The target was a TIGR02647 family protein from Methylophaga sp.

Target sequence: MQQQKIDQIEVLLQFDPSNTLQGIKIHHSTARDGLVEAAQQLFNNGLITQPDGGYLTDLGHETAEHLHTAIQLMSPAN

Starting nanobody, numbered sequentially along the chain: QVQLVESGGGLVQAGGSLRLSCTASGRTDDLWLSAWFRQAPGKEREFLATVDLDDGSTYYMDSVKGRFTISRDKGKNTVYLQMDSLKPEDTAVYYCTALDDDDTDYDYWGQGTQVTVSS

This is the structural model for those sequences.
């Protein structure tokens, strides 16, 4: 899996799909450059509302739900 | 500190319109995004739309796209939600939020305004 995809997944997982009430910002001053670029790619692909974060779109919410479900199913003994 | 106050809720017939307002006070210079959420009876709160307070760009969830319009008045620290073609399913408490551009990703919340759409 390419590092760019890993970074995009990391950004999406910062959003809680069970609680979409919190907006997220990827701060240029503290985030590594890979996450800054990943947020922009997610925005360009219509998964988040702003180039540096914001809220999940309809597509972003669906994508994040799939990612969280996959991670949950990989967890031991739930 | 930021305080948000919503207004404009009320009772309206299906097919009607309402305009909600959200006025921010306090240290508003660092606010990045404003958004509207709603909570219908027995349901979880749901994100509806957001506006970027710097450049005015917007996003709408599919459930309200084409019927609701979010906008801002730069001079009044006020965000609006124009709601047209209202349906009974839009009955909810509507909440205004603002997200700080600061390091904490903190959302400020208003107390909400009730919208009731009669059939």
């Amino acid at each position: 899996m390419q590092q760019q995809k890993i970074d995009q997944i990391e950004v999406l997982l910062q959003f809680d799909p069970s609680n979409t009430l919190q907006g997220i910002k990827i701060h240029h001053s503290t985030a590594r450059d890979g996450l800054v670029e990943a947020a922009q790619q997610l925005f360009n692909n219509g998964l988040i509302t702003q180039p540096d974060g914001g809220y999940l779109t309809d597509l972003g919410h669906e994508t994040a739900e799939h990612l969280h479900t996959a991670i949950q199913l990989m967890s031991p003994a739930n | 500190q930021v305080q948000l106050v919503e207004s404009g809720g009320g009772l309206v017939q299906a097919g009607g319109s309402l305009r909600l307002s959200c006025t921010a006070s306090g240290r508003t210079d660092d606010l990045w995004l404003s958004a509207w959420f709603r909570q219908a009876p027995g349901k979880e709160r749901e994100f509806l739309a957001t506006v970027d307070l710097d450049d005015g760009s917007t996003y709408y969830m599919d459930s309200v796209k084409g019927r609701f319009t979010i906008s801002r008045d730069k001079g009044k620290n006020t965000v609006y939600l124009q709601m047209d073609s209202l349906k009974p399913e839009d009955t909810a408490v509507y909440y205004c939020t603002a997200l700080d551009d600061d390091d904490t990703d903190y959302d400020y919340w208003g107390q909400g305004t009730q919208v009731t759409v009669s059939s």

Every effect reported here rests on a computed assessment of a predicted structure, so neither structures nor outcomes were measured.

The first trial gave the nanobody arginine in place of Ser57 (CDR2) and serine in place of Thr97 (CDR3). It ranked level with the baseline, the best design so far, which was still the starting nanobody. Ser57 had only grazed the target's Gln50, whereas arginine reached Phe43 and Pro51, to no net benefit. Position 97 remained marginal to the target's Tyr55.

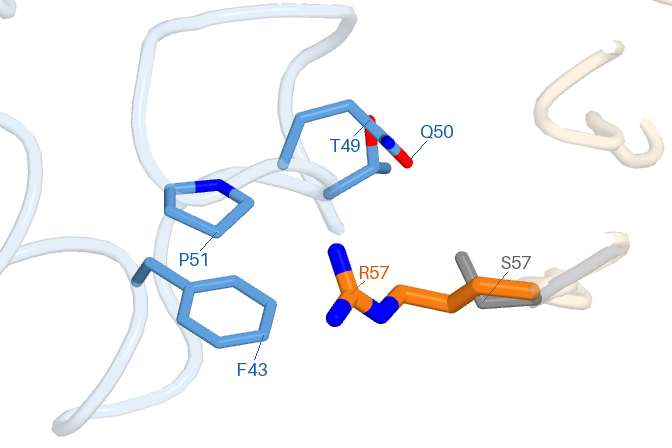
Arginine in place of Ser57 near the target's Phe43, Gln50 and Pro51, with the old side chain gray, the new one orange and target residues blue. Dashes in these pictures mark polar contacts in a single prediction; the description keeps to bonds found in a majority of the models.

Trial 2 put tyrosine in place of Leu99 and glutamate in place of Asp105, both in CDR3, and the predicted effect was neutral. Leucine had rested against the target's Gly23; tyrosine added a hydrogen bond to that residue's backbone and packing on Ile24. Glutamate kept the hydrogen bond to the target's His27. The extra contacts brought no advantage, and neither mutation was retained.

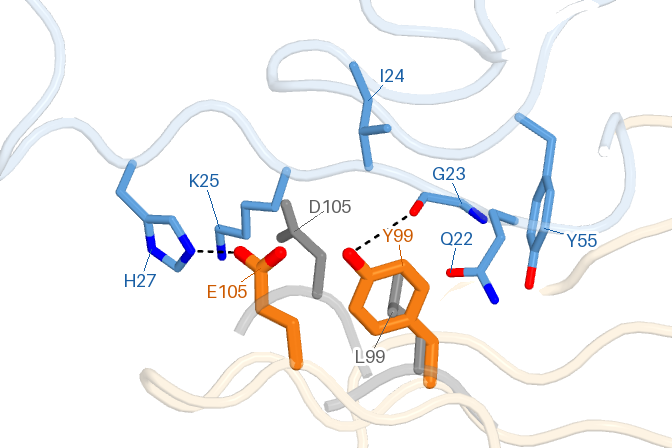
Tyrosine in place of Leu99 and glutamate in place of Asp105, with the target's Gly23, Ile24 and His27.

With alanine in place of the nanobody's Asp52 (CDR2), trial 3 scored on a par with the baseline. Alanine could not maintain the hydrogen bond to the target's Gln50, while the nanobody's Asp103 gained one to His27. The lost bond therefore seemed dispensable, or easily offset.

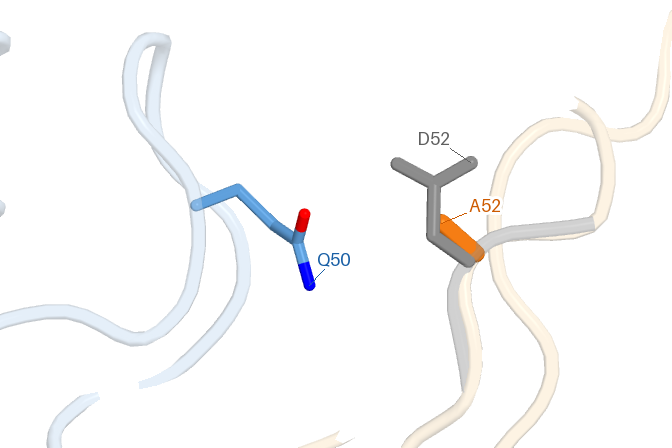
Alanine in place of the nanobody's Asp52, beside the target's Gln50.

Trial 4 combined threonine in place of the nanobody's Asp52 with serine in place of Tyr59 (CDR2), and ranked worse. Threonine preserved the bond to the target's Gln50. Tyr59 had lain across the target's Thr49 and Thr57 and hydrogen-bonded to the Asp58 backbone, but serine reached only Thr49. Removing the ring was the likelier cause, although it was not tested alone.

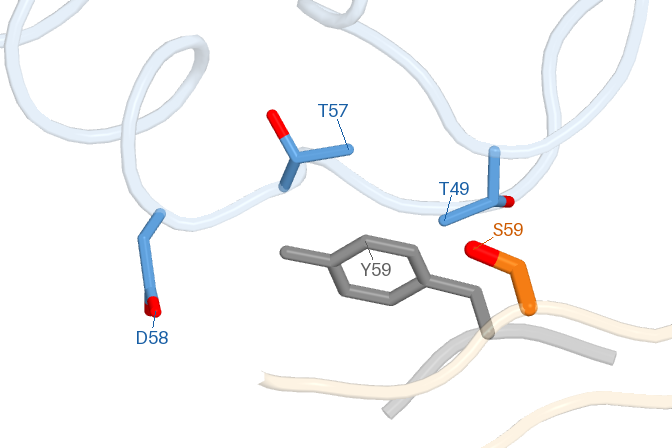
Serine in place of Tyr59, with the target's Thr49, Thr57 and Asp58.

In trial 5, the nanobody received phenylalanine in place of Leu33, isoleucine in place of Ala35, and leucine in place of both Thr50 and Asp52. It scored far below the baseline, with no reliable binding pose. The first three original residues all packed on the target's Tyr55, so enlarging them together may have crowded its ring.

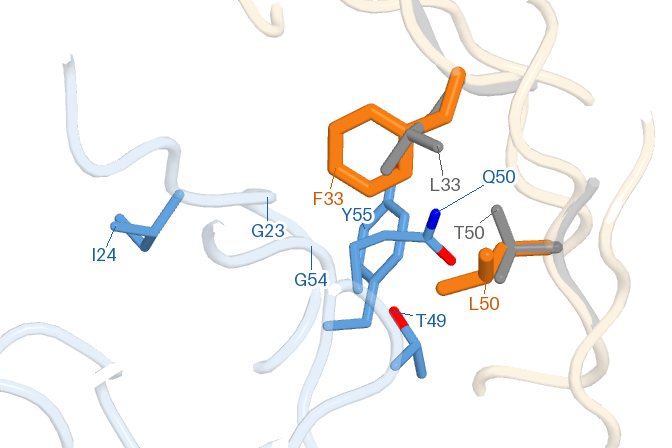
Phenylalanine in place of Leu33 and leucine in place of Thr50, laid onto the baseline's pose near the target's Gln50 and Tyr55.

Trial 6 introduced valine in place of both Leu33 and Ser57, serine in place of Tyr59 and arginine in place of Asp103. The predicted effect was strongly negative, and the nanobody could not be placed with confidence. Shortening Leu33, which contacted the target's Gln50 and Tyr55, along with Tyr59 may have stripped away too much packing.

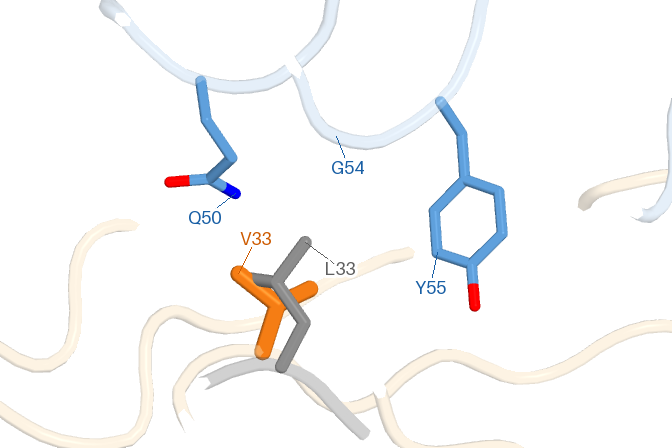
Valine in place of Leu33, with the target's Gln50, Gly54 and Tyr55.

Tyrosine in place of Asp103 and glutamate in place of Asp105 left the ranking essentially unchanged in trial 7. Asp103 had scarcely met the target's His27, and tyrosine found no stable partner. Position 105 exchanged its bond to His27 for a backbone hydrogen bond with the target's Gln22, suggesting that this stretch of CDR3 was adaptable.

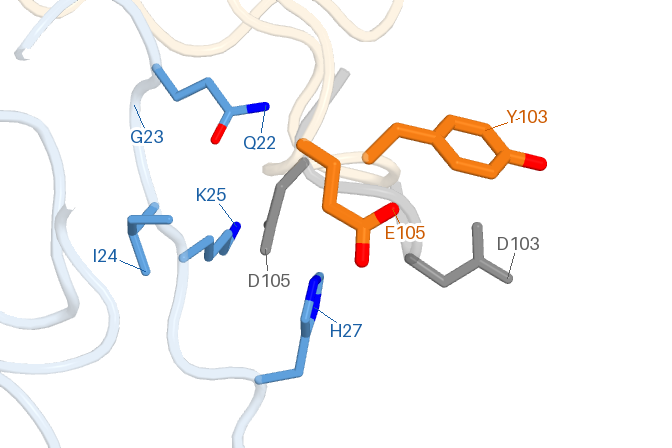
Tyrosine in place of Asp103 and glutamate in place of Asp105, near the target's Gln22 and His27.

Trial 8, with tryptophan in place of Ala35 (CDR1) and glutamate in place of Asp103, ranked far worse and yielded no dependable pose. Position 103 was peripheral, whereas the small methyl group of Ala35 sat directly against the target's Tyr55. A clash with the bulky indole was the most plausible explanation.

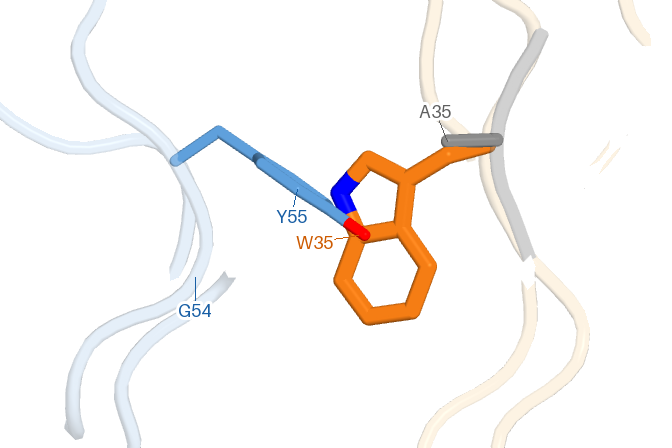
Tryptophan in place of Ala35, laid onto the baseline's pose beside the target's Gly54 and Tyr55.

Trial 9 carried valine in place of Leu33, threonine in place of Asp102, tyrosine in place of Asp103 and asparagine in place of Asp105. It scored below the baseline. All three new CDR3 residues engaged the target's His27, and the tyrosine also reached Thr30. Valine, however, kept only the contact with Gln50 and lost Tyr55, which may have outweighed those peripheral gains.

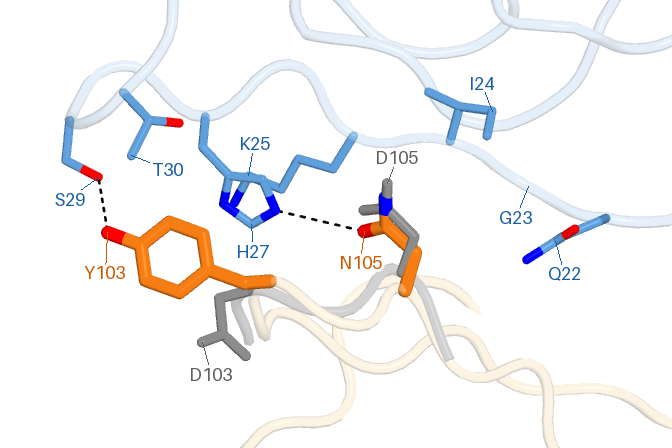
Asparagine in place of Asp105 and tyrosine in place of Asp103, with the target's His27 and Thr30.

For phenylalanine in place of Tyr59 and tryptophan in place of Asp107 (CDR3), trial 10, the predicted effect was negative. Phenylalanine still covered the target's Thr49 and Thr57 but lacked the hydroxyl to bond with Asp58. Tryptophan leaned on the target's Gln22 and gave up the aspartate's bond to the Gly23 backbone. The nanobody's Asp52 and Asp62 lost hydrogen bonds too, so no single loss could be blamed.

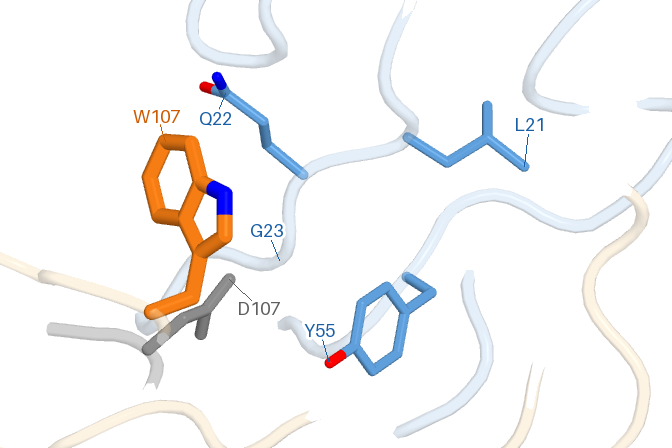
Tryptophan in place of Asp107, with the target's Leu21, Gln22 and Gly23.

Trial 11 placed asparagine in place of Leu33, tryptophan in place of Ala35, and glutamine in place of both Tyr59 and Asp107. It ranked far worse, and its pose was too uncertain to interpret. It shared Trp35 with trial 8 and also replaced two packing residues with polar ones, leaving several possible causes.

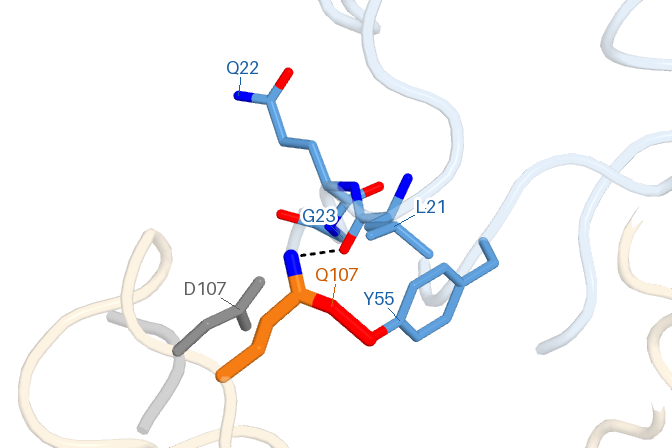
Glutamine in place of Asp107, near the target's Leu21, Gln22, Gly23 and Tyr55.

Serine in place of Trp32 (CDR1), together with glutamate in place of Asp105, scored below the baseline in trial 12. The tryptophan had spanned the target's Lys25, Gln50, Asp52, Gly53 and Gly54; serine merely brushed Lys25, and the salt bridge from the nanobody's Asp101 to that lysine disappeared. Since Glu105 had been tolerated twice, the missing indole was probably responsible.

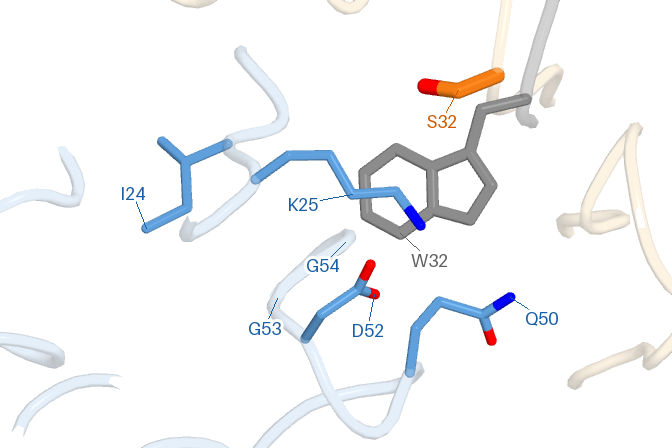
Serine in place of Trp32, with the target's Lys25, Gln50, Asp52, Gly53 and Gly54.

Trial 13 brought aspartate in place of Thr50, glutamine in place of Thr97, phenylalanine in place of Leu99 and serine in place of Asp101. Its predicted effect was negligible. Aspartate added hydrogen bonds to the target's Thr49 and Gln50, glutamine bonded to Tyr55 and the Leu21 backbone, and phenylalanine reached Ile24. Against this, serine forfeited the Lys25 salt bridge, and other bonds to the target's Gln50 and Asp58 lapsed. Gains and losses may have cancelled.

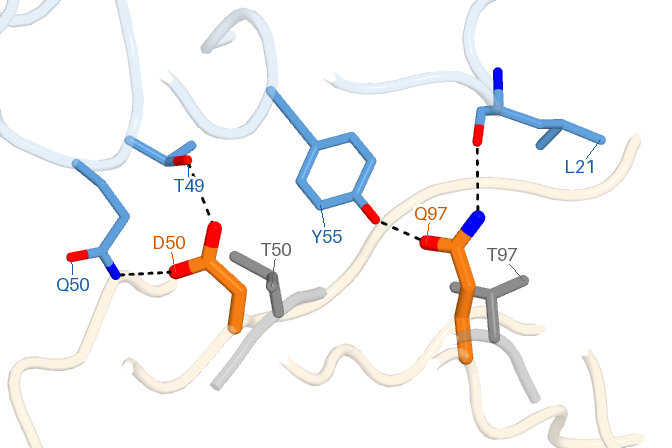
Aspartate in place of Thr50 and glutamine in place of Thr97, with the target's Leu21, Thr49, Gln50 and Tyr55.

With tyrosine in place of both Trp32 and Asp52 of the nanobody, trial 14 ranked far worse, and no trustworthy pose emerged. Both original residues had contacted the target's Gln50. Tyrosine may have covered less surface than the indole, or two rigid rings may have competed for room.

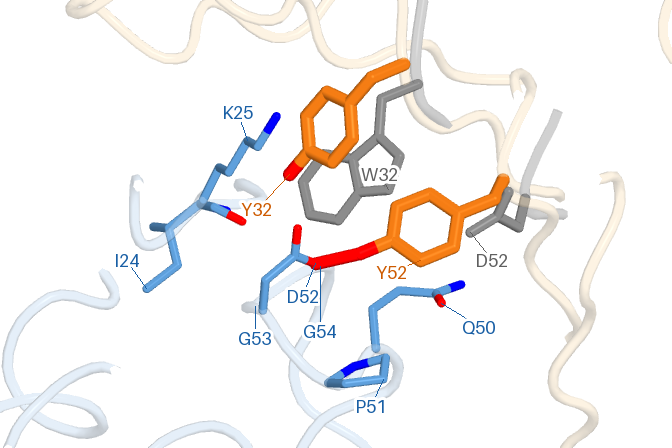
Tyrosine in place of the nanobody's Trp32 and Asp52, near the target's Lys25, Gln50, Pro51 and Asp52.

Trial 15 used proline in place of Leu33, glutamine in place of Tyr59, glutamate in place of Asp103 and glycine in place of Asp105. The variant scored far below the baseline and lacked a credible pose. As in trials 6 and 11, the packing residues at 33 and 59 had been replaced together, and proline may also have distorted CDR1.

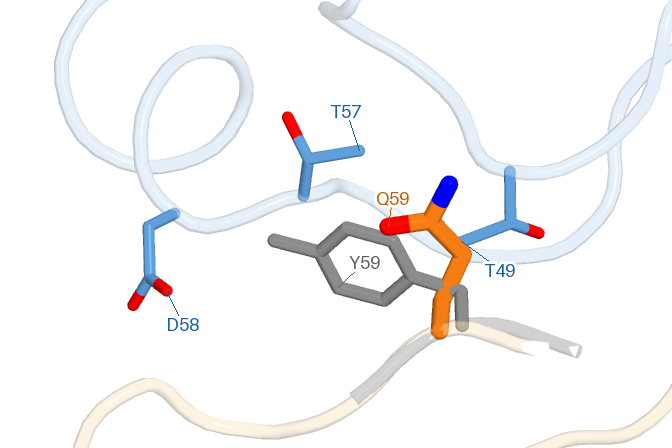
Glutamine in place of Tyr59, laid onto the baseline's pose near the target's Thr49, Thr57 and Asp58.

In trial 16, serine in place of Asp102 and asparagine in place of Asp107 ranked about even with the baseline, which thus remained the starting nanobody. Position 102 stayed at the fringe of the target's His27. Asparagine retained the bond to the Gly23 backbone and added packing on Gln22, implying that position 107 needed no negative charge.

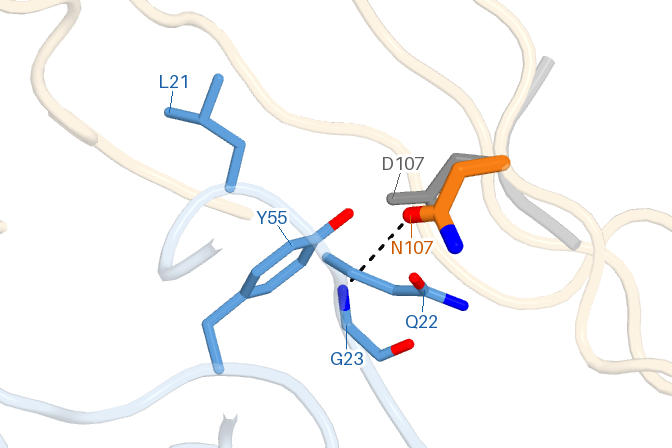
Asparagine in place of Asp107, with the target's Leu21, Gln22 and Gly23.

Trial 17 paired arginine in place of the nanobody's Asp52 with leucine in place of Ser57. It ranked better and became the baseline. Where aspartate had bonded to the target's Gln50, arginine packed on Pro51 and formed a salt bridge with the target's own Asp52. Leucine settled against the hydrophobic Phe43 and Pro51 and made a backbone hydrogen bond with Gln50. Complementary charge and nonpolar packing both plausibly contributed, and the gain came despite lost hydrogen bonds from the nanobody's Tyr59 and Asp62 to the target's Asp58.

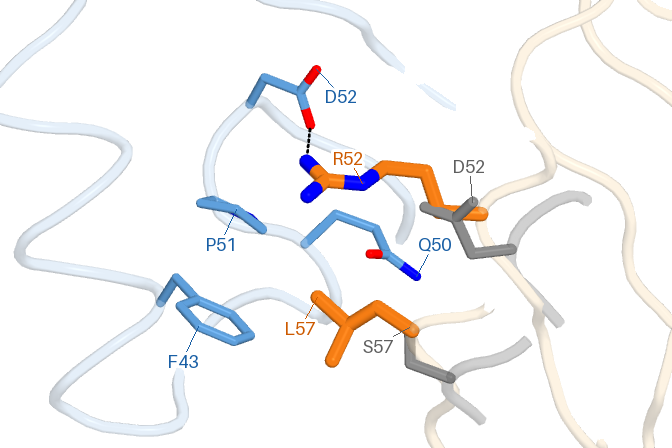
Arginine in place of the nanobody's Asp52 and leucine in place of Ser57, with the target's Phe43, Gln50, Pro51 and Asp52.

Glutamine in place of Asp107, the sole mutation of trial 18, had a positive predicted effect and was carried forward. In the new baseline, the aspartate had made only glancing contact with the target's Leu21, Gln22 and Gly23. Glutamine hydrogen-bonded to the backbones of Leu21 and Gly23 and to Gln22 and Tyr55. Its amide, both donor and acceptor, apparently reached partners that the shorter asparagine had not. The poor result of trial 11 therefore probably arose from the accompanying mutations.

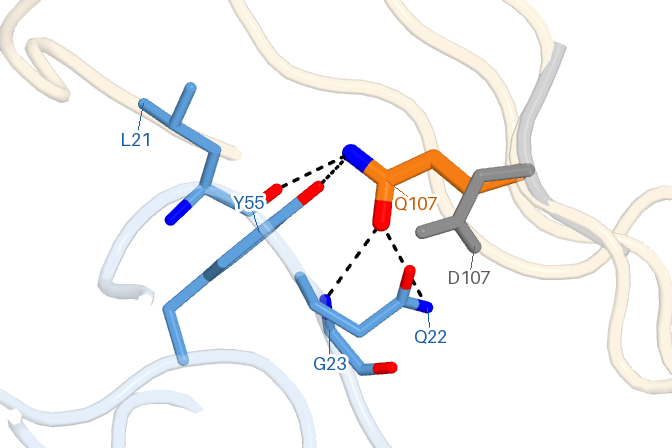
Glutamine in place of Asp107, with the target's Leu21, Gln22, Gly23 and Tyr55.

Trial 19 introduced histidine in place of Val51, tryptophan in place of Tyr59, isoleucine in place of Leu99 and glycine in place of Asp105. It scored above the baseline, and all four were kept. Histidine remained marginal to the target's Gln50, tryptophan covered Thr49 and Thr57 as tyrosine had, isoleucine stayed on Gly23, and glycine abandoned His27. The nanobody's Trp32 gained packing on the target's Ile24 and a hydrogen bond to its Asp52. That adjustment or the broader ring at 59 may have helped, but the contacts did not single out a cause.

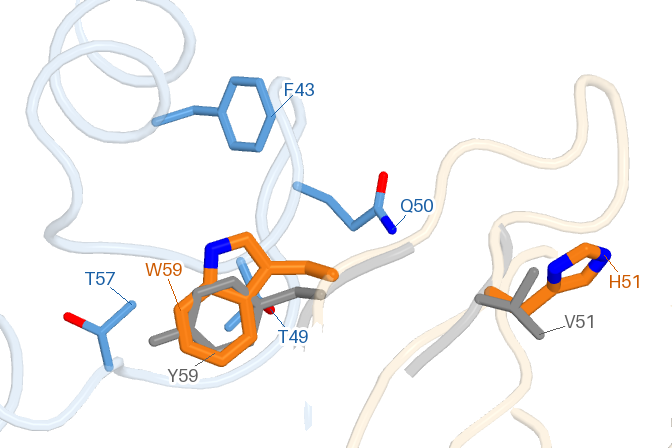
Tryptophan in place of Tyr59 and histidine in place of Val51, with the target's Phe43, Thr49, Gln50 and Thr57.

The best design overall combined the mutations of trials 17, 18 and 19. It ranked far better than the starting nanobody, and its interface was predicted with confidence.

Final sequence: QVQLVESGGGLVQAGGSLRLSCTASGRTDDLWLSAWFRQAPGKEREFLATHRLDDGLTWYMDSVKGRFTISRDKGKNTVYLQMDSLKPEDTAVYYCTAIDDDDTGYQYWGQGTQVTVSS

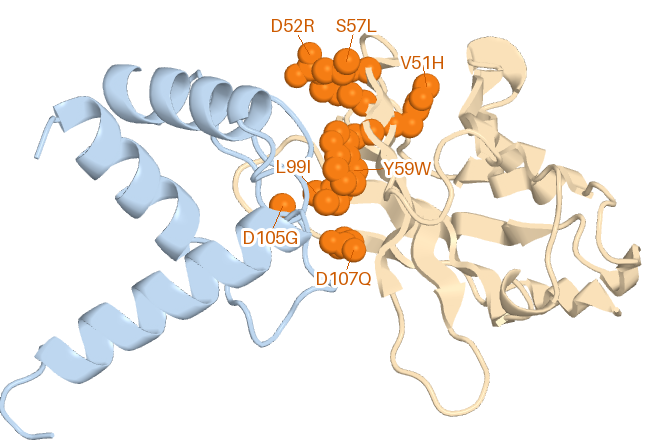
The final complex, with the target pale blue, the nanobody pale orange and side chains that differ from the start as orange spheres.

Taken together, the predictions favored a close fit around the target's Tyr55, supplied by the nanobody's Leu33, a small Ala35, Thr50 and the framework's Phe37 and Phe47. Phe37, Arg45 and Trp109 covered the target's Leu21, although none was varied. The favored design also had tryptophan at 32 against the target's Lys25 and Gly53, and a large aromatic at 59 over its Thr49 and Thr57. Arginine at 52 faced the target's Asp52, paired with a hydrophobic leucine at 57 against Phe43 and Pro51. The clearest individual preference was for glutamine at 107, bonding to the target's Leu21–Gly23 loop and Tyr55.

The predictions disfavored variants with bulk at 35, a replacement for Leu33 or Trp32, or a small or nonaromatic residue at 59, although these changes were tested only in combinations. Extra contacts with the target's His27 brought no evident benefit, and hydrogen bonds to its Asp58 appeared expendable.